An antibody approaching this patch of a restriction endonuclease from the Terrabacteria group faced mixed chemistry. Acidic side chains, which are costly to strip of water, lay among aromatic rings, lysines and small polar groups, spread over loops and helices.

The target sequence was: MSGEEFEEFIAKIFCKMGYIANVTQYSHDFGVDIIAEKDGRKIGIQAKCYANPVSNSAIQEIVAGIKYYDCQKGLVITNNIFTKAAIELAQANSIQLWDRKKLEEKISETFS

The starting antibody Fv was: VH: QVQLVQSGAEVKKPGASVKVSCKASGYTFTNSSINWVRQAPGQGLEWMGLIIVYNGKTNYAQKLQGRVTMTTDTSTSTAYMELRSLRSDDTAVYYCARLDRDGFFLYWGQGTLVTVSS VL: DIQMTQSPSSLSASVGDRVTITCKASQNIDDKLGWYQQKPGKAPKRLIYSASSLSSGVPSRFSGSGSGTEFTLTISNLQPEDFATYYCQQRLILPLTFGQGTKLEIK

The predicted pose of the binder on its target:
Amino acid sequence: MSGEEFEEFIAKIFCKMGYIANVTQYSHDFGVDIIAEKDGRKIGIQAKCYANPVSNSAIQEIVAGIKYYDCQKGLVITNNIFTKAAIELAQANSIQLWDRKKLEEKISETFS
Amino acid sequence: QVQLVQSGAEVKKPGASVKVSCKASGYTFTNSSINWVRQAPGQGLEWMGLIIVYNGKTNYAQKLQGRVTMTTDTSTSTAYMELRSLRSDDTAVYYCARLDRDGFFLYWGQGTLVTVSS
Amino acid sequence: DIQMTQSPSSLSASVGDRVTITCKASQNIDDKLGWYQQKPGKAPKRLIYSASSLSSGVPSRFSGSGSGTEFTLTISNLQPEDFATYYCQQRLILPLTFGQGTKLEIK
Repeated sequence: MSGEEFEEFIAKIFCKMGYIANVTQYSHDFGVDIIAEKDGRKIGIQAKCYANPVSNSAIQEIVAGIKYYDCQKGLVITNNIFTKAAIELAQANSIQLWDRKKLEEKISETFS
Repeated sequence: QVQLVQSGAEVKKPGASVKVSCKASGYTFTNSSINWVRQAPGQGLEWMGLIIVYNGKTNYAQKLQGRVTMTTDTSTSTAYMELRSLRSDDTAVYYCARLDRDGFFLYWGQGTLVTVSS
Repeated sequence: DIQMTQSPSSLSASVGDRVTITCKASQNIDDKLGWYQQKPGKAPKRLIYSASSLSSGVPSRFSGSGSGTEFTLTISNLQPEDFATYYCQQRLILPLTFGQGTKLEIK
């Protein structure tokens, strides 16, 4: 699955959850690939389809991105796992993380 | 195809202002930021700042804070960079540039030479 | 700010040679590094993105390696059109910063 295909798939999950979710090119500046909006609140989403664990640099990017795109929450989603450093930085900056297990749970809940 | 076409060369006196334009085509203008990079004669590349076209937010290099303004006109798909209180060390080629999806600069304008002399 | 230091500042080489240019970041930037080629009077041209990924249309004699703080651009089998100035650039955090450049001249 390509990175673009993964982004579109994540956007569909959020649409099924009741969000208005759009994949946009402006997100590439600051690691926000999707903006999902519900009840006037925005989630900035980074979608990483990687062969390797997601590192803390992804978190550094989205911390800036949620500020620049006026998002109330930040979320990083991967089909893999996060490094310990990424998890620690996400906790310190209140960034939510969905690893492969969490993503599979959401797919099950959304499309079952 | 993506193109960034800049306004022509300018000659200015110290203390004046310059406004360089960058007309974008071949993509949806609001989908990406526009960055400005300058290069003094014989020198390296210096990032000046960016504007996020989608919401108008800017980030300027600290050295230029207070002297630079970056704007856009979405009806003409044009970005502008204005540099005020010009000094001779502002003599440079000014580039507009856009990231590709990978987050690195792929698309550059042709450059605009601004010469500041007495 | 993240400082990017290139070495060497200049080098001379012959057509057919292999050359290596090094870029050091003042802090860990993971793989958030690009390499650009610039010829006189022209805008920079991207060669490598994400430390090691070759831009479309760039010859395979160009390669990038490294992560963290130390990065290398290697040009194999130098061609006449490769004599130019090369810049590395980080994009992990603002302000975006470039190395000072490496001028590759024909011997």

All structures and binding effects described here were predicted by computer, and none was measured in a laboratory. Binder residues carry a VH or VL label and are numbered sequentially along each chain, while unlabelled residues belong to the target.

The starting design served as the first running best. The predicted effect of VH R101P with VL R91E on binding was a large reduction. VH R101, in CDR-H3, had formed a salt bridge with E7 and contacted H28, while VL R91, in CDR-L3, had paired with E61. The candidate could not be placed reliably on the target. Proline removed a charge and glutamate reversed one, so either could have been responsible.

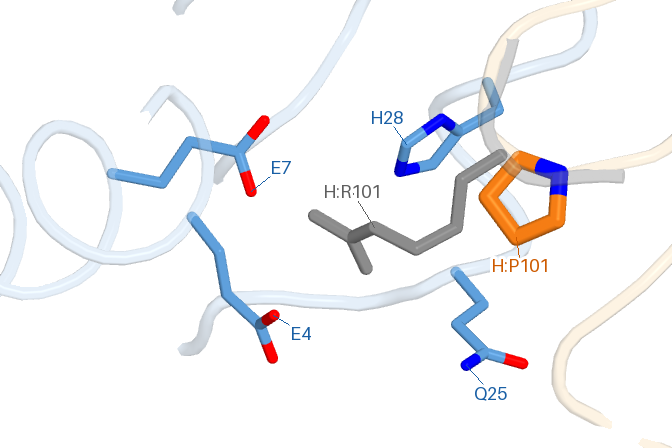
VH R101P overlaid on the earlier pose, with the old side chain gray, the new one orange, and target E4, E7, Q25 and H28 blue. Here and below, any dashes link polar atoms that lie close in one sampled model; the discussion ignores those that don't recur across predictions.

With VH S32F and VH D102Y, the binder's modelled hold became much looser. VH S32, in CDR-H1, had only grazed Y26 and D29, and VH D102, in CDR-H3, had no stable partner. No convincing pose emerged. A bulky ring may have crowded its surroundings, but the old contacts offered little explanation.

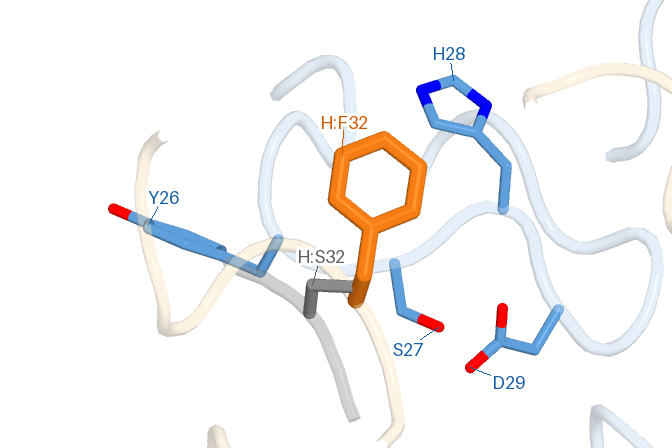
VH S32F beside target Y26, S27, H28 and D29.

VH S32F was evaluated again, now with VH L106A and VL I93L, and the prediction was unfavorable. The latter two positions, in CDR-H3 and CDR-L3, had made no lasting contact, and the new binding geometry was uncertain. Suspicion fell on the phenylalanine shared with the previous candidate, although it was never tested alone.

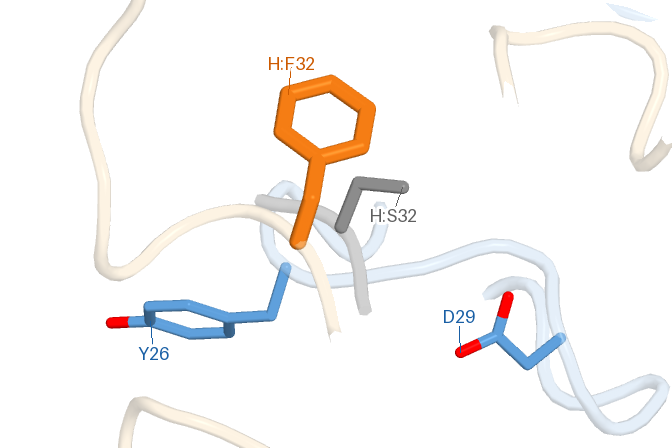
VH S32F with target Y26 and D29.

Carrying VL D30R and VL L94V, the binder was expected to be far weaker than the running best. VL D30, in CDR-L1, had hydrogen-bonded to S55 and S57, and VL L94, in CDR-L3, had rested against F30 and Y68. There was no dependable structure to inspect, but arginine cannot replace a carboxylate as an acceptor for serine hydroxyls, and valine may have been too short to reach the rings.

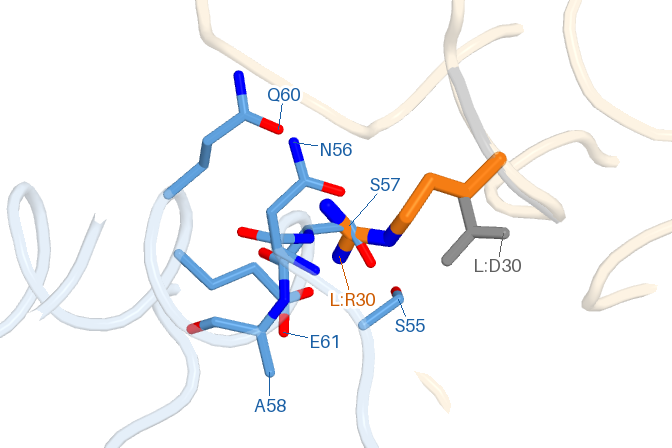
VL D30R overlaid on the earlier pose, near target S55, N56, S57 and E61.

The computed effect of VH Y54P with VL L92F was a steep drop in binding. VH Y54, in CDR-H2, had lain against Y26 and Y69, and VL L92, in CDR-L3, against S57 and Q60. The candidate found no clear docking position. Proline might have distorted its loop, or phenylalanine might have been too large beside the target helix.

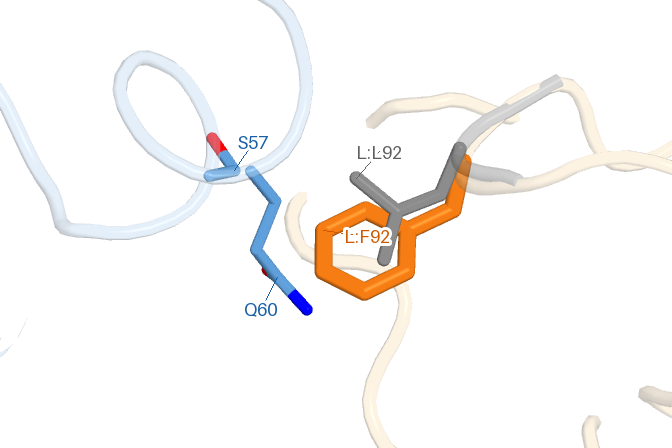
VL L92F overlaid on the earlier pose, beside target S57 and Q60.

Substituting VH S33M and VH R101H left the predicted grip far looser. VH S33, in CDR-H1, had hydrogen-bonded to D29 through both backbone and side chain. Methionine lacks that hydroxyl, and histidine, shorter than arginine and mostly uncharged, seemed a poor partner for E7. Without a trustworthy pose, both explanations remained inferences.

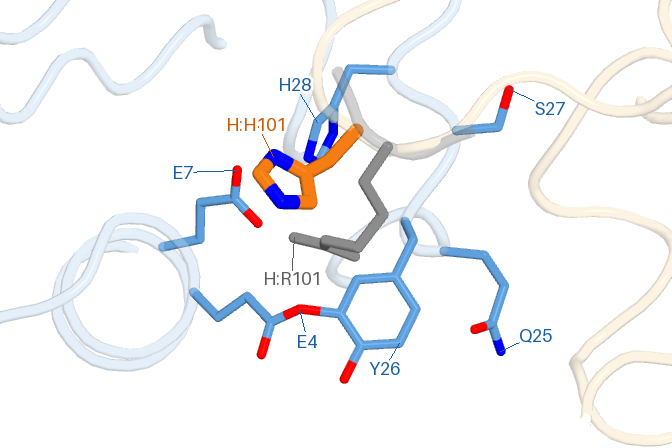
VH R101H among target E4, E7, Q25, Y26 and H28.

VL I93L and VL L96R were evaluated together, and the computed call was favorable. Neither CDR-L3 position had held a steady contact before. Now VL L93 brushed Q60, and VL R96 donated a hydrogen bond to the backbone of D29. Elsewhere, VH S33 lost its backbone bond to D29, and VH L50 and VH I52 lost their packing against F30. The arginine looked the likelier source of the gain, since its long, positive side chain suited an acidic loop. Both substitutions entered the running best.

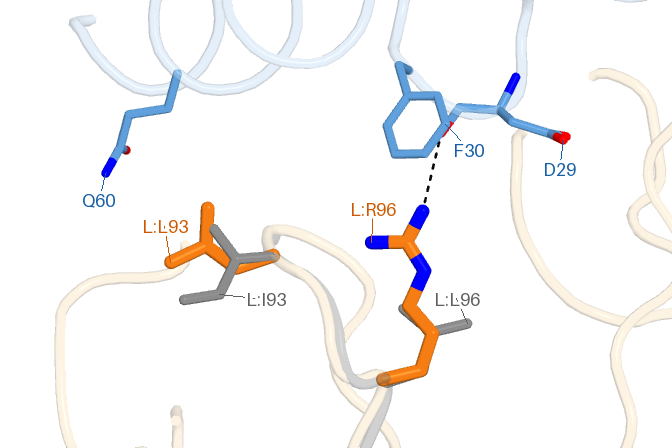
VL L96R and VL I93L with target D29, F30 and Q60.

With VH K57D and VL R91N, the binder was predicted to be much weaker than this new running best. VH K57, in CDR-H2, had bonded to the K67 backbone, leaned on Y68 and formed a salt bridge with D70. VL R91 had by then engaged the D29 backbone as well as E61. No reliable complex was obtained, plausibly because both acidic partners, D70 and E61, lost a complementary charge.

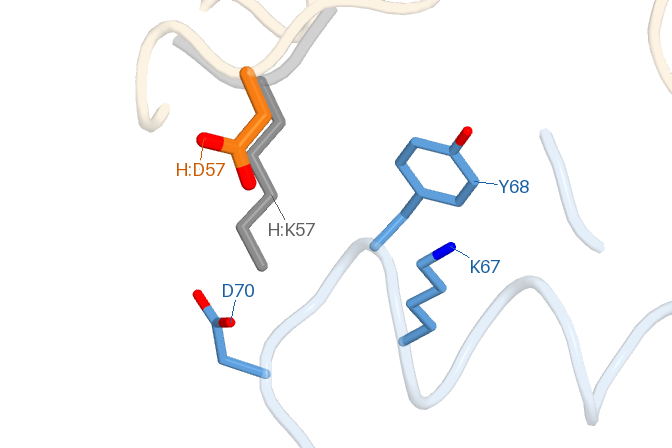
VH K57D overlaid on the earlier pose, near target K67, Y68 and D70.

The modelled effect of VH Y54I with VH L99T was an improvement in binding. Isoleucine kept the tyrosine's contact with Y26, so a ring appeared unnecessary there. In CDR-H3, VH L99 had simply pressed against D29, whereas threonine preserved that packing and added a hydrogen bond. Offering a polar partner to an aspartate was a plausible benefit, though the pairing left the credit shared. Both were carried forward.

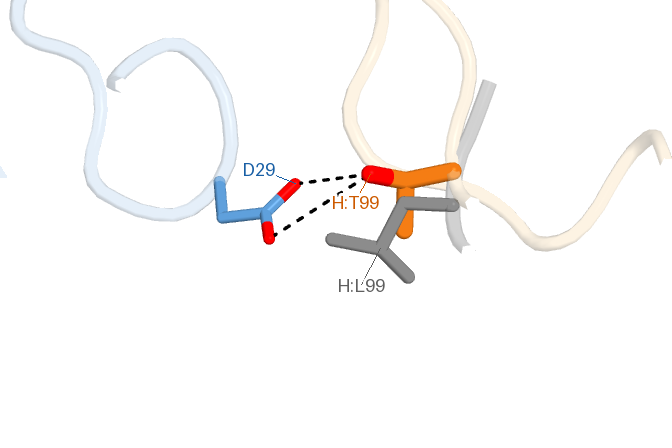
VH L99T beside target D29.

After VL L92N and VL R96K, the computed hold was much looser. VL N92 traded packing on S57 for a hydrogen bond to it, and VL K96 replaced the arginine's bond to the D29 backbone with a salt bridge to its side chain. These contacts looked reasonable and did not explain so large a loss. Perhaps the new polar interactions failed to repay the cost of shedding water.

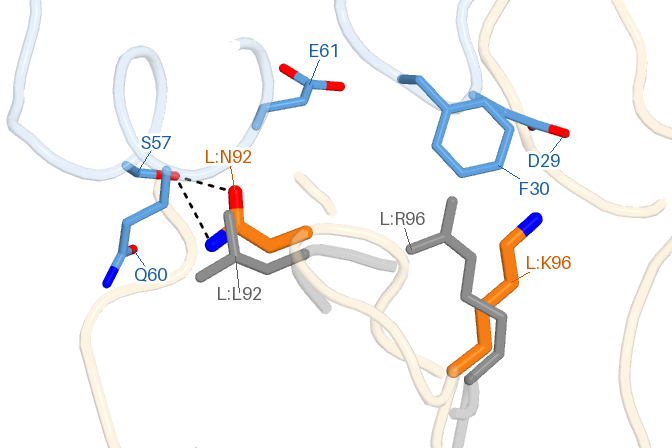
VL L92N and VL R96K with target D29, F30, S57, Q60 and E61.

The combination of VH N55S, VH G103V and VL L92D received a strongly unfavorable prediction. VH N55, in CDR-H2, had bonded to the Y68 backbone, VH G103, in CDR-H3, had skimmed D29, and VL L92 had sat against S57. The new pose was unresolved. Serine may have fallen short, valine may have strained the loop, or aspartate may have been repelled by the acidic surface.

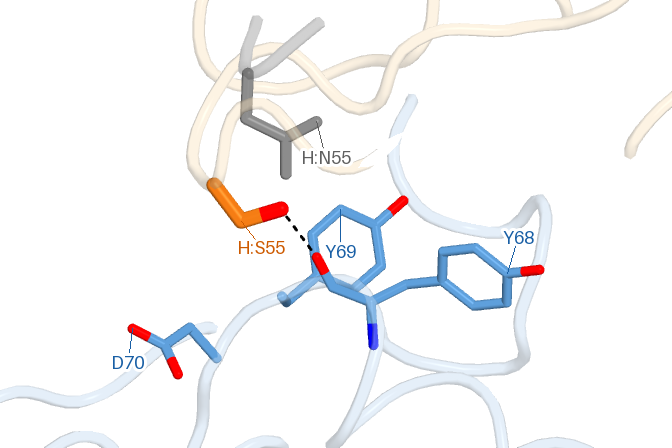
VH N55S near target Y68, Y69 and D70.

Carrying VH L50F, VH I54L and VL R96A, the candidate was expected to bind more weakly than the running best. VH L50, in CDR-H2, had regained its contact with F30, and phenylalanine extended this to Y68, against which VH N59 now also packed. However, VH L54 let go of Y26, and VL A96 lost the bond to the D29 backbone. Those losses apparently outweighed the added aromatic packing.

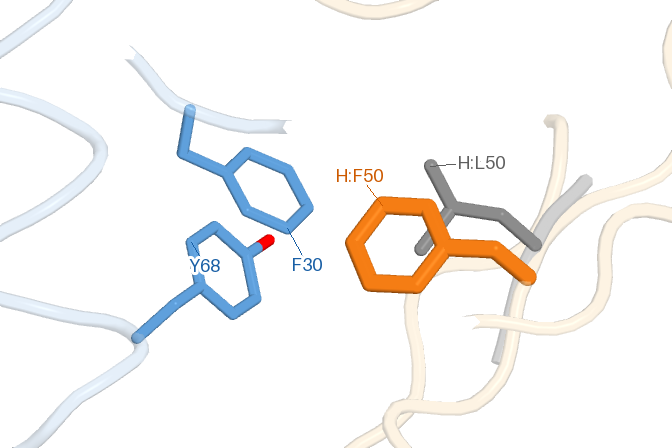
VH L50F with target F30 and Y68.

The predicted effect of VH T30S, VH T58D and VH T99D was a reduction in binding. The first removed a faint CDR-H1 contact with Y26, and the second left a glancing CDR-H2 contact with Y68 unchanged. VH D99 abandoned D29 for S27 and H28, consistent with repulsion between aspartates. Other contacts shifted too: VH N31 lost its backbone bond to Y26, VH I52 its packing on Y69, and VH R101 its packing on E4. New contacts from VH R101 to the T24 backbone and from VL L93 to Q60 seemingly did not compensate.

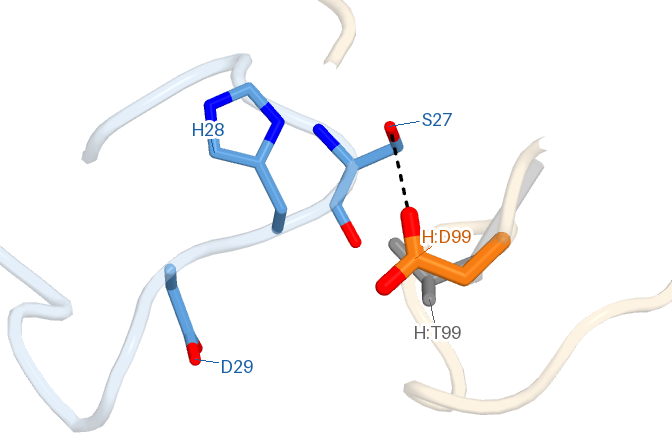
VH T99D beside target S27, H28 and D29.

With VH N31D, VH D102Y and VH L106A, the modelled hold became tighter. In CDR-H1, VH D31 retained the asparagine's packing on Q25 and backbone bond to Y26. VH Y102 lightly touched E4, VH A106 still had no steady partner, and VH R101 lost its backbone bond to H28. The contacts did not clearly account for the gain, although removing a negative charge near E4 may have helped. All three substitutions were kept. Every earlier companion of VH S32F had now appeared in an improved design, strengthening the case against that phenylalanine.

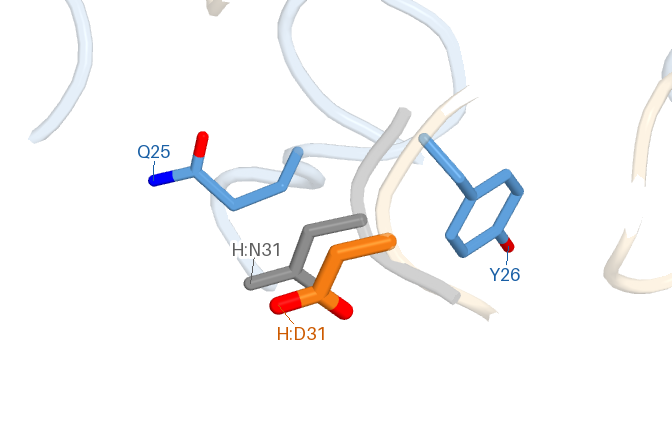
VH N31D with target Q25 and Y26.

VL K32Y and VL L92V were assessed together, and the predicted effect was neutral. In CDR-L1, VL K32 had sat close to the like-charged K48, whereas tyrosine hydrogen-bonded to K48 and E61 and packed against the latter. VL V92 touched Q60 as well as S57, VL N28 gained a bond to N56, and VH L50 gained packing on F30. Why these additions brought no clear benefit was not evident, and the running best stayed unchanged.

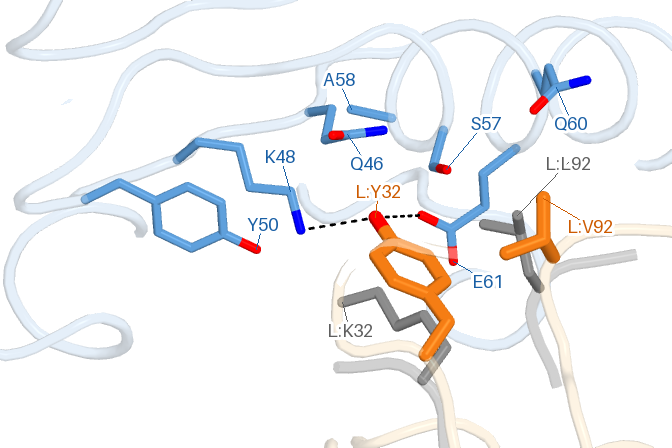
VL K32Y and VL L92V among target K48, S57, Q60 and E61.

The best design overall combined VH N31D, VH Y54I, VH L99T, VH D102Y and VH L106A with VL I93L and VL L96R. It was predicted to bind far better than the start, with moderate confidence in its modelled interface.

Its sequence was: VH: QVQLVQSGAEVKKPGASVKVSCKASGYTFTDSSINWVRQAPGQGLEWMGLIIVINGKTNYAQKLQGRVTMTTDTSTSTAYMELRSLRSDDTAVYYCARTDRYGFFAYWGQGTLVTVSS VL: DIQMTQSPSSLSASVGDRVTITCKASQNIDDKLGWYQQKPGKAPKRLIYSASSLSSGVPSRFSGSGSGTEFTLTISNLQPEDFATYYCQQRLLLPRTFGQGTKLEIK

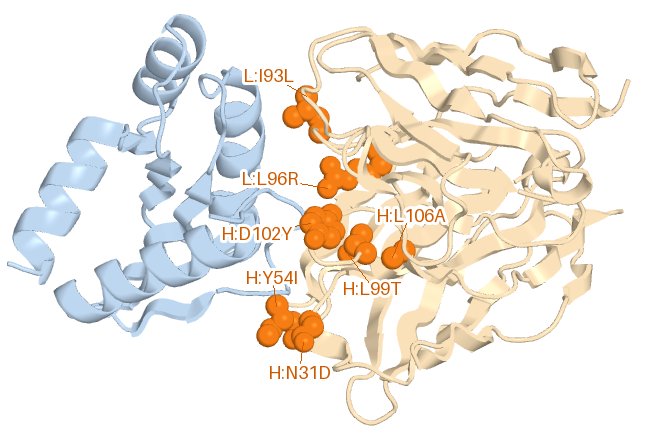
The whole final complex, with the target pale blue, the binder pale orange and the side chains that differ from the start as orange spheres.

Taken together, the predictions favored a binder that met this target's acids with positive charges and hydrogen-bond donors. VH R101 paired with E4 and E7, VL R91 with E61, and VH K57 with D70. Around D29, the preferred arrangement used small hydroxyl side chains at VH 33 and VH 99, with arginines at VL 91 and VL 96 reaching the target backbone.

The aromatic residues were best matched by aliphatic ones: VH I52 against F30, Y68 and Y69, VH I54 against Y26, and VL L94 against F30 and Y68. Polar contacts completed the interface, with VH N55 and VH N59 bonding to Y68, the VH D31 backbone to Y26, and VL D30 to S55 and S57. Beside S57, leucine or valine appeared acceptable at VL 92.

The predictions argued against removing or reversing the paired positive charges, adding bulk at VH 32 or VH 33, placing an acid at VH 99, making VL 92 polar or aromatic, and putting proline at VH 54 or VH 101. Because every candidate combined several substitutions, each of these preferences remained an inference about its position.